Designing an antibody against a CPCC family cysteine-rich protein

Target, a CPCC family cysteine-rich protein from Negativicutes (possibly one domain of it): MVENNEILVPCPCCGEGKVESGHQYDVCMVCHWEDDPLQFEHPDYKGGANQMSLNEAREAHKRGEKTK

Starting antibody, heavy chain (HC) and light chain (LC), each numbered straight through from its first residue: VH: QVQLVQSGAEVKKPGASVKVSCKASGYTFTDGLIHWVRQAPGQRLEWMGDISPASGYTGYNQKFKGRVTITRDTSASTAYMELSSLRSEDTAVYYCARDDIVRIDSWGQGTLVTVSS VL: DIVMTQSPLSLPVTPGEPASISCRSRQSLLHSNGNNRLAWYLQKPGQSPQLLIYKGSNRFSGVPDRFSGSGSGTDFTLKISRVEAEDVGVYYCFQTFTGSRTFGGGTKLEIK

Predicted complex (target, then binder):
Amino acid sequence: MVENNEILVPCPCCGEGKVESGHQYDVCMVCHWEDDPLQFEHPDYKGGANQMSLNEAREAHKRGEKTK
Amino acid sequence: QVQLVQSGAEVKKPGASVKVSCKASGYTFTDGLIHWVRQAPGQRLEWMGDISPASGYTGYNQKFKGRVTITRDTSASTAYMELSSLRSEDTAVYYCARDDIVRIDSWGQGTLVTVSS
Amino acid sequence: DIVMTQSPLSLPVTPGEPASISCRSRQSLLHSNGNNRLAWYLQKPGQSPQLLIYKGSNRFSGVPDRFSGSGSGTDFTLKISRVEAEDVGVYYCFQTFTGSRTFGGGTKLEIK
Repeated sequence: MVENNEILVPCPCCGEGKVESGHQYDVCMVCHWEDDPLQFEHPDYKGGANQMSLNEAREAHKRGEKTK
Repeated sequence: QVQLVQSGAEVKKPGASVKVSCKASGYTFTDGLIHWVRQAPGQRLEWMGDISPASGYTGYNQKFKGRVTITRDTSASTAYMELSSLRSEDTAVYYCARDDIVRIDSWGQGTLVTVSS
Repeated sequence: DIVMTQSPLSLPVTPGEPASISCRSRQSLLHSNGNNRLAWYLQKPGQSPQLLIYKGSNRFSGVPDRFSGSGSGTDFTLKISRVEAEDVGVYYCFQTFTGSRTFGGGTKLEIK
């Protein structure tokens, strides 16, 4: 087995933190967004791993508000 | 050289609250998550929740939701876990641990919290 | 929460012999990027847990090469090729696939 390399991409919510590529439930160290693949693919979808949609969370982060 | 140093052992009565501290050194405190894990005598490790020190945002194990509050003070490089409405089954060693995005690689020394009547 | 089941619960081993510990998850821990979100920890008597293996098979820095992790998806194995006295303690698997982390029940390794 080839040793896994950590491929990190910007958090879809805040862009400031990192998550692993693949968009599968990694938690951002900065904004604590949980990188739900359904919410990544459908950024207006609420009720995945996060209560907010990705677009709602992006806007909340820009305003300095909690993302959930 | 990462170090997580926790506050000392505590003895509490049922119904009280306890707040355990975890002071981090040897890395930039806002780089990573801090997890809280407990272990009752003779039992498995149990994840309680985590915090992003950068934002202060938290995630909790549903088992503890409503009783656990995780906070941090970035100027002191310190995370805190507060457990309220203590019961005898909350007697455990409480650990903090650092997550560098890929893995949890460093643990505090543990804090024994004893809940007895 | 993802239920994690370890076996055996207790594992007495003669020094110098191999040991094998099983961990099963109720759900696949295989991330779409190909990494298994499974770690192994050793808790020696009176000590905090220490990381041995992350992402199913990656040995953490400083961990002896007699420790190896294998498996994928729902079935994972930790192997110790030749057990030493310092290896005694409780071994835990730990899933990091979801935000709500869970540990296995532990496997106590003892020298007989």

Every structure and every verdict on binding here is computed, resting on how a modelled interface scores, and none has been measured.

1. Q: Is binding to the target worse or better with LC H31N? Position 31 sits in CDR-L1. The starting design is the baseline, and the model finds no reliable pose for it, so we can't say what H31 touches.

A: Better, by prediction, and plainly so. N31 hydrogen-bonds to the target's Q24 and packs against it. A likely reason is that asparagine's small polar side chain suits a polar partner like glutamine. The mutation is carried forward, and this design becomes the baseline.

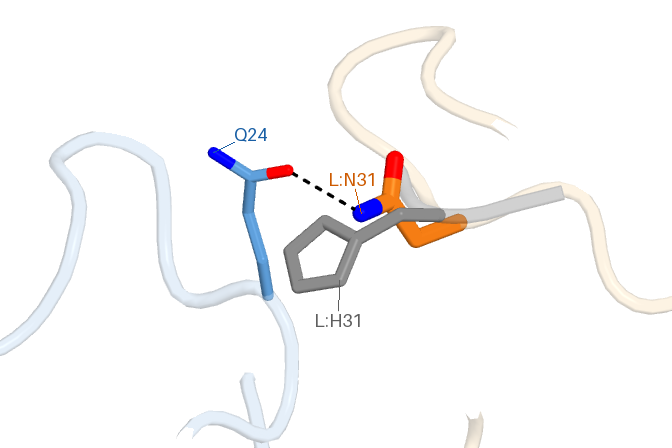
LC H31N with the target's Q24; the old side chain is gray, the new one orange and the target blue. In every panel, a dashed line is a polar contact in that particular model; the text follows the consensus of the predictions, so the two can differ.

2. Q: I'm worried LC N33G/N58P might wreck binding. Should I be? N33, in CDR-L1, packs against the target's G22 and Q24. N58, in CDR-L2, only grazes the target's E6.

A: Yes, binding is predicted to worsen, and by a lot. The model no longer gives a pose we can trust, so there are no new contacts to read. Glycine has no side chain to pack with, which may explain part of the loss, but the two mutations came together and the blame can't be divided. The baseline stays.

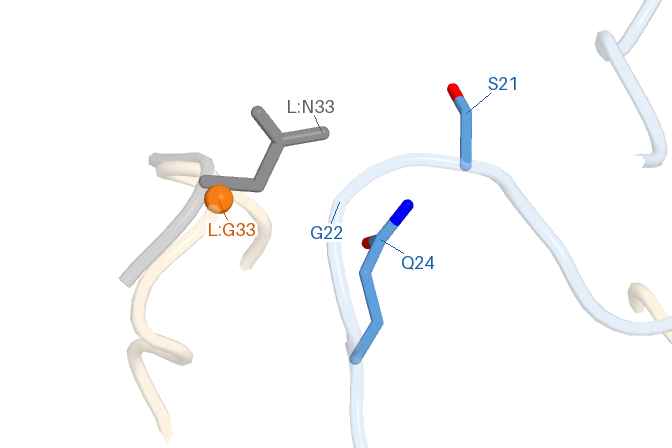
LC N33G with the target's S21, G22 and Q24.

3. Q: Would HC S52L/T58Y/R98A hurt how this binder sticks to the target? In CDR-H2, the S52 side chain hydrogen-bonds to the backbone of the target's M29 and V30, while T58 lightly brushes the target's H32. R98, in CDR-H3, has no lasting contact with the target.

A: Yes, it's predicted to hurt, and severely: the modelled complex loses its dependable pose. Leucine can't make the hydrogen bonds that serine makes, so S52L is a reasonable suspect. It's only a suspect, because three mutations changed at once. The baseline is unchanged.

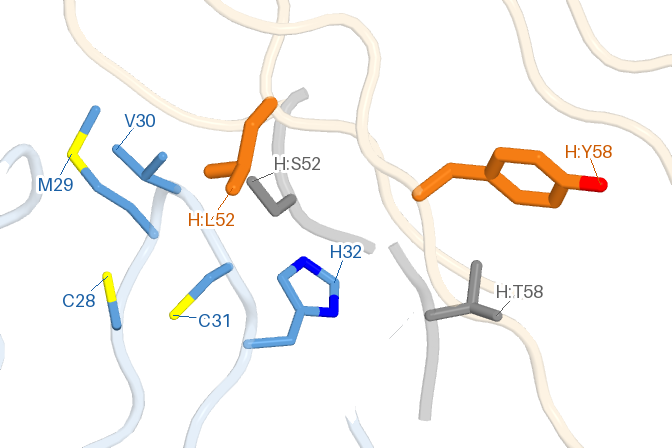
HC S52L and T58Y with the target's C28, M29, V30, C31 and H32.

4. Q: If you can, please tell me: with the HC T30I/L33F variant, does the binder become less sticky toward the target? Both positions are in CDR-H1. T30 just reaches the target's M29, and L33 packs against the target's V27 and M29.

A: Yes, much less sticky, by prediction, and again without a trustworthy pose. Phenylalanine is as greasy as leucine but bulkier and flat, so it may not fit where L33 sits. That's an inference, and this design can't separate it from the change at 30. Nothing is carried forward.

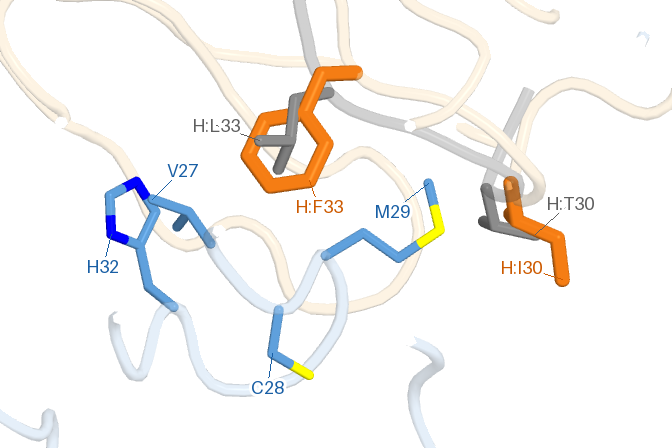
HC T30I and L33F with the target's V27, C28, M29 and H32.

5. Q: Is binding to the target worse or better with HC T30V? This takes position 30 by itself, where T30 makes only that slight contact with the target's M29.

A: Neither; it's predicted to be about the same. V30 makes the same slight contact with M29. Elsewhere, LC R37 gains a hydrogen bond to the backbone of the target's Q24, while HC D50 stops packing against the target's H32. Position 30 probably sits too far out for this swap to matter much. The baseline keeps T30.

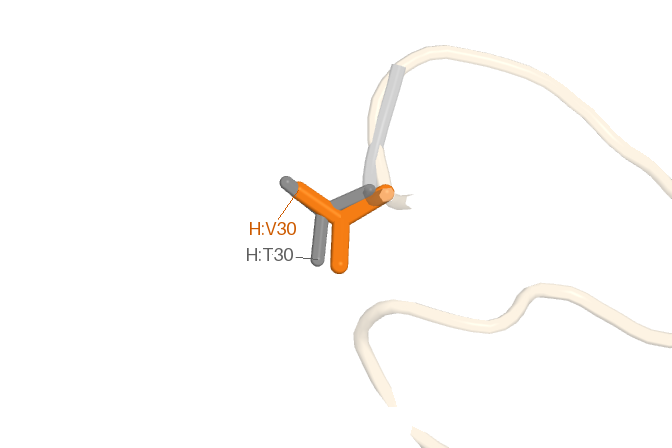
HC T30V, with no target residue close enough to be drawn.

6. Q: I'm worried LC Y54S might wreck binding. Should I be? Y54 is a framework residue beside CDR-L2, and it makes only a faint contact with the target's E6.

A: Yes, binding is predicted to worsen, and the drop is large. The model can't place the variant with confidence. This is a single mutation, so the loss belongs to it, yet the faint contact with E6 hardly accounts for a drop that big. Serine is much smaller than tyrosine, and the lost bulk may matter. The baseline stays.

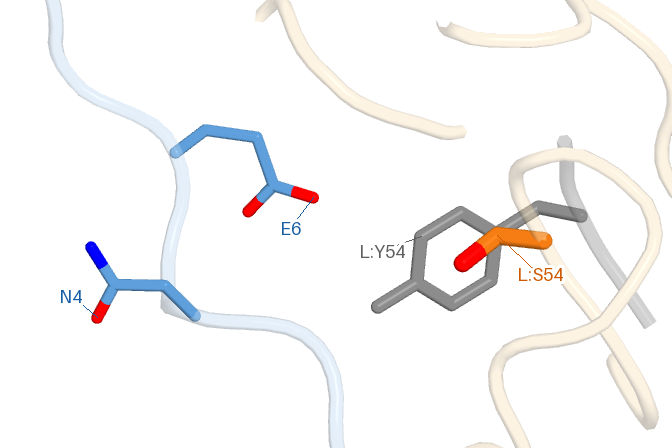
LC Y54S with the target's N4 and E6.

7. Q: Would LC N31I hurt how this binder sticks to the target? We're back at the CDR-L1 position from the first design, where N31 hydrogen-bonds to the target's Q24 and packs against it.

A: Yes, it's predicted to hurt badly, and no reliable pose remains. Isoleucine's side chain can't hydrogen-bond, so it has no way to replace what asparagine offers Q24. That is the likely reason, and here the mutation stands alone. N31 stays in the baseline.

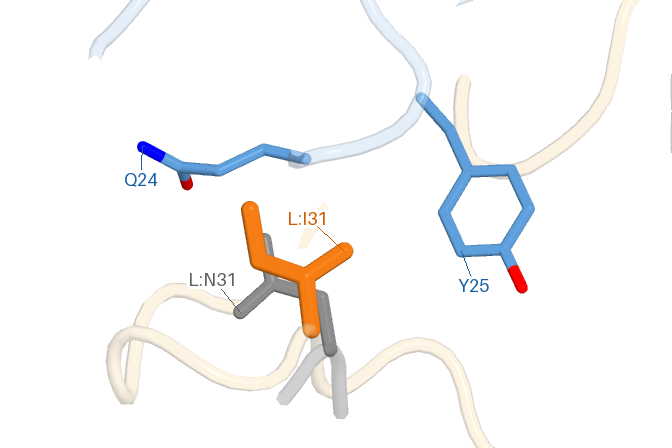
LC N31I with the target's Q24 and Y25.

8. Q: If you can, please tell me: with the HC S55P/Y57R variant, does the binder become less sticky toward the target? Both sit in CDR-H2. The S55 side chain hydrogen-bonds to the backbone of the target's V30. Y57 packs against the target's C31, H32, E65 and K66, and its side chain hydrogen-bonds to the backbone of E65.

A: Yes, far less sticky, as modelled, with no pose worth reading. Proline can't supply the serine's side-chain hydrogen bond, and arginine brings a positive charge close to the target's K66, which is also positive. Either could be the cause, and the pair doesn't tell us which. The baseline holds.

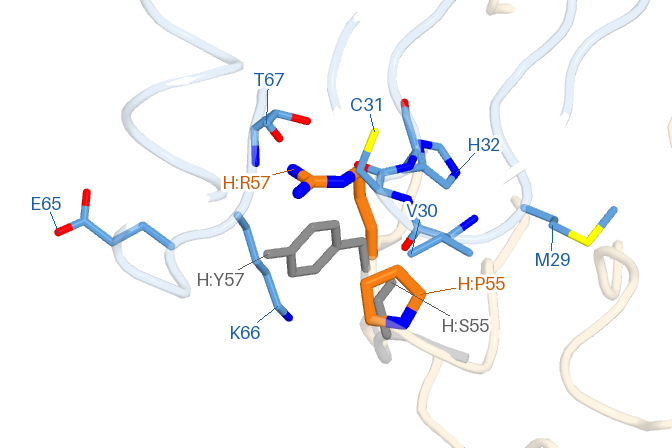
HC S55P and Y57R with the target's M29, V30, C31, H32, E65, K66 and T67.

9. Q: Is binding to the target worse or better with HC G32I/R103K and LC T98G? HC G32, in CDR-H1, lightly meets the target's M29. HC R103, in CDR-H3, skims the target's E3 and E6. LC T98, in CDR-L3, packs against the target's Y25 and hydrogen-bonds to its E34.

A: Better, by prediction, and plainly. I32 still has only light contact with M29, K103 now lies near N4, and G98 keeps just slight contacts with Y25, E34 and A49. HC S52 shifts its hydrogen bonding from the backbone of V30 to that of C28, and packs against M29 and H32. The contacts don't show which mutation helps. All three are carried forward into the new baseline.

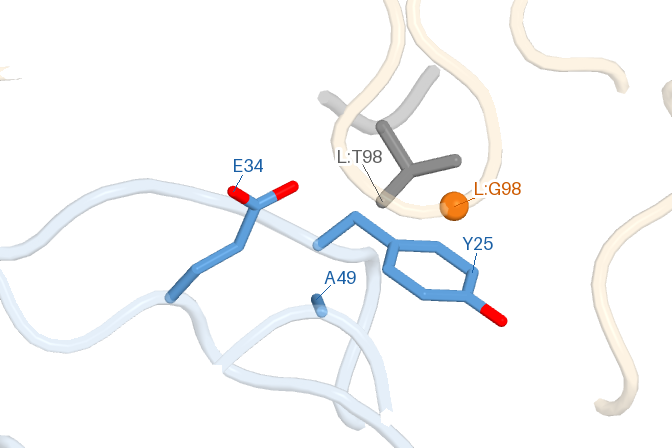
LC T98G with the target's Y25, E34 and A49.

10. Q: I'm worried HC D99N might wreck binding. Should I be? D99 is in CDR-H3 and has no steady contact with the target.

A: No, it should enhance binding, by prediction, and by a plain margin. N99 doesn't make a steady contact either, so the contacts don't explain the gain. One possibility is charge: the mutation removes a negative charge from a loop that lies near acidic target residues such as E6. N99 joins the baseline.

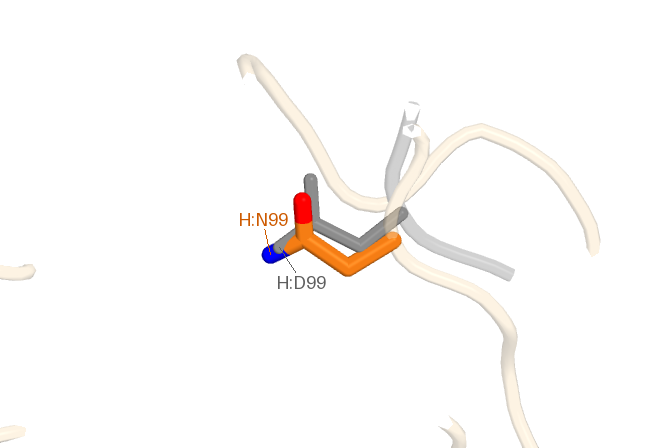
HC D99N, with no target residue close enough to be drawn.

11. Q: Would HC G59L with LC G98F hurt how this binder sticks to the target? HC G59, in CDR-H2, uses its backbone to hydrogen-bond to the target's H32. LC G98 has slight contacts with the target's Y25, E34 and A49.

A: Yes, it's predicted to hurt, plainly though not drastically. L59 packs against H32 but gives up the backbone hydrogen bond, and F98 packs against Y25, G48 and A49. HC Y57 also packs against E65, while S52 returns to the backbone of M29 and V30 and drops its contacts with C28, M29's side and H32. So more packing doesn't guarantee better predicted binding. The two mutations can't be separated, and the baseline stays.

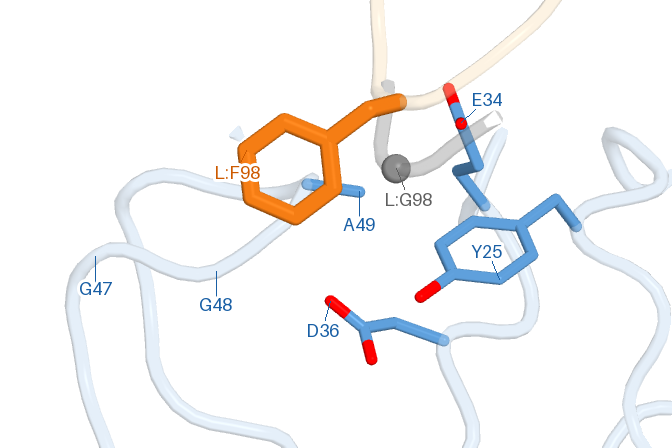
LC G98F with the target's Y25, E34, D36, G47, G48 and A49.

12. Q: If you can, please tell me: with the HC Y57I/V102N variant, does the binder become less sticky toward the target? Y57 packs against the target's C31, H32 and K66, and its side chain hydrogen-bonds to the backbone of E65. V102, in CDR-H3, packs against the target's E6 and E20.

A: No, it becomes much stickier, by prediction. I57 keeps the packing on C31, H32 and K66 but loses the hydrogen bond to E65. N102 now hydrogen-bonds to both E6 and E20, and a polar side chain plausibly suits two acids better than valine does. S52 again turns to the backbone of M29 and V30, as it does in the previous, weaker design, so that shift alone can't explain the gain. Both mutations enter the baseline, with the credit shared.

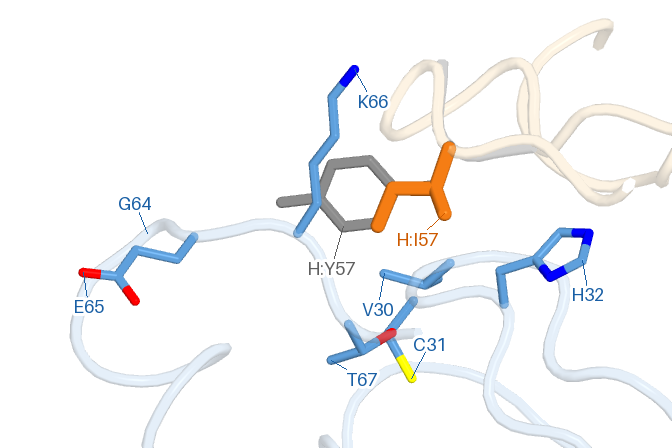
HC Y57I with the target's V30, C31, H32, G64, E65, K66 and T67.

13. Q: Is binding to the target worse or better with HC I101M/N102K and LC S32W? HC I101, in CDR-H3, packs against the target's L8, V19, D26 and M29. Next to it, N102 hydrogen-bonds to E6 and E20. LC S32, in CDR-L1, scarcely meets the target's P37.

A: Worse, by prediction, and by a large margin, with no believable pose left. A lysine facing two acids sounds attractive on charge, so this result is a useful caution, though it doesn't condemn lysine by itself. Three mutations moved together and the contacts can't say which one fails. The baseline keeps I101, N102 and S32.

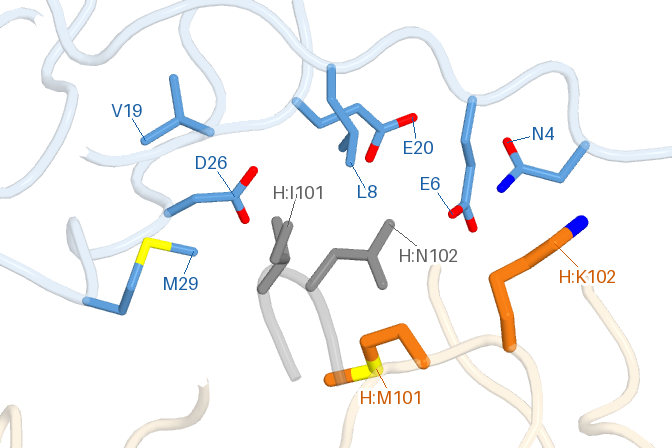
HC I101M and N102K with the target's N4, E6, L8, V19, E20, D26 and M29.

14. Q: I'm worried HC L33I/S55E with LC N58A might wreck binding. Should I be? HC L33 packs against the target's V27 and M29, the HC S55 side chain hydrogen-bonds to the backbone of V30, and LC N58 lightly touches N4.

A: Yes, binding is predicted to worsen severely, and the pose is lost. Glutamate is larger than serine and charged, so it may not fit where S55 sits against the target. L33I is a gentler change, but it can't be cleared here, and neither can N58A. Nothing is carried forward.

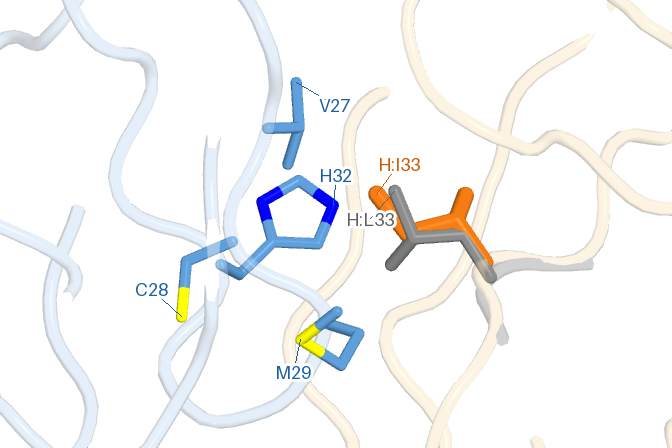
HC L33I with the target's V27, C28, M29 and H32.

15. Q: Would LC F97A hurt how this binder sticks to the target? F97 is in CDR-L3 and packs against the target's Y25.

A: Yes, it's predicted to hurt, plainly, though the model still finds a pose. A97 has no steady contact with the target. LC N31 gains packing on Q24, but HC I101 no longer packs against D26 and M29. The likely reason is size: alanine is too small to replace the aromatic ring beside Y25. The baseline keeps F97.

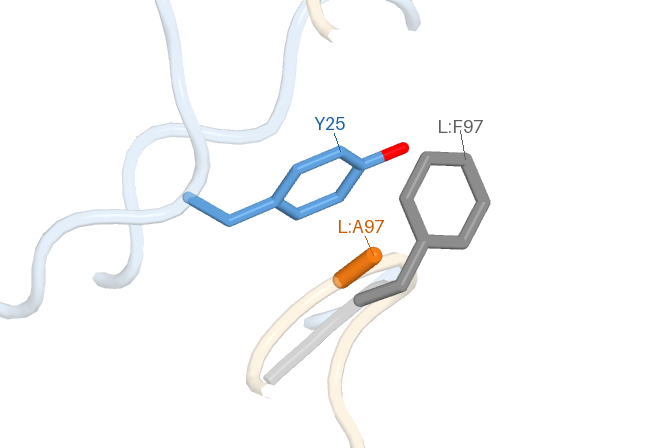
LC F97A with the target's Y25.

16. Q: If you can, please tell me: with the HC I57R variant, does the binder become less sticky toward the target? I57 packs against the target's C31, H32 and K66.

A: Yes, much less sticky, by prediction. R57 still packs against C31 and H32, and adds hydrogen bonds to H61 and to the backbone of E65, but the packing on K66 is gone. Like charges repel, which may be why arginine does poorly beside that lysine. Elsewhere, S52 packs against M29 but loses its hydrogen bond to the backbone of V30, and I101 stops packing against V19 and M29. The baseline keeps I57.

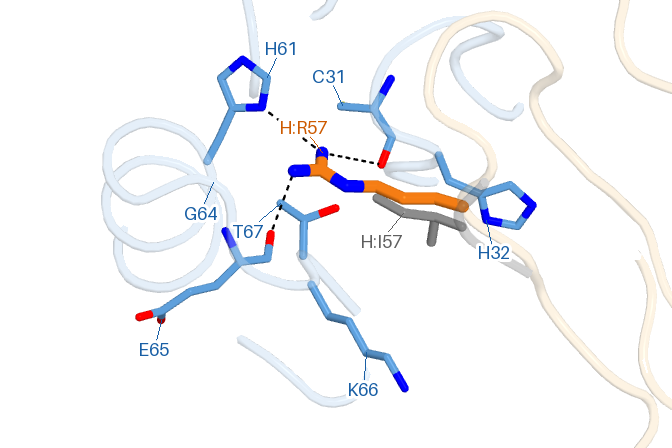
HC I57R with the target's C31, H32, H61, G64, E65, K66 and T67.

So the best design overall is the one reached with HC Y57I/V102N. It also carries HC G32I/D99N/R103K and LC H31N/T98G, and it is predicted to bind far better than the starting antibody.

Final antibody, heavy and light chains: VH: QVQLVQSGAEVKKPGASVKVSCKASGYTFTDILIHWVRQAPGQRLEWMGDISPASGITGYNQKFKGRVTITRDTSASTAYMELSSLRSEDTAVYYCARNDINKIDSWGQGTLVTVSS VL: DIVMTQSPLSLPVTPGEPASISCRSRQSLLNSNGNNRLAWYLQKPGQSPQLLIYKGSNRFSGVPDRFSGSGSGTDFTLKISRVEAEDVGVYYCFQTFGGSRTFGGGTKLEIK

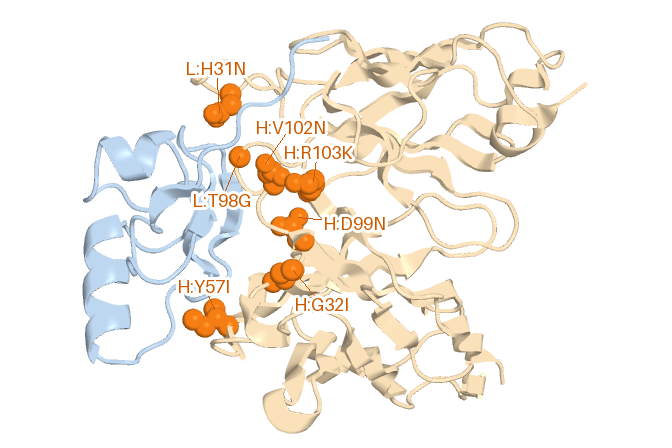
The whole final complex, with the target pale blue, the binder pale orange and the side chains that differ from the start as orange spheres.

What does this target want from a binder? On the heavy chain, the predictions favor compact, greasy side chains at two places: L33 against V27 and M29, and I101 against L8, V19, D26 and M29. Replacements at both fail, though always in company with other mutations. Position 57 also favors a side chain that packs on C31, H32 and K66. Isoleucine appears in the best design, and arginine is the one to avoid, since it does far worse even as a single mutation.

Small serines suit HC 52 and 55, where their side chains hydrogen-bond to the backbone of M29 and V30. Leucine at 52, and proline or glutamate at 55, all appear in failed designs, but never alone. At HC 102, asparagine hydrogen-bonds to E6 and E20 in the best design, while lysine appears in a failed one.

On the light chain, the evidence is cleaner. Position 31 favors asparagine over histidine or isoleucine, 97 favors phenylalanine beside Y25, and 54 favors tyrosine over serine. N33 packs on G22 and Q24 and is best kept, though its test was a shared one.

The target's acids also invite positive partners: in the final model HC K103 pairs with E6, and LC K55, R37 and R101 pair with E20, D26 and E34. Those light-chain charges were never varied, so their value is inferred from the contacts alone. And since D99N helps without touching the target, and added packing can accompany a weaker prediction, a contact count is a poor substitute for testing each change by itself.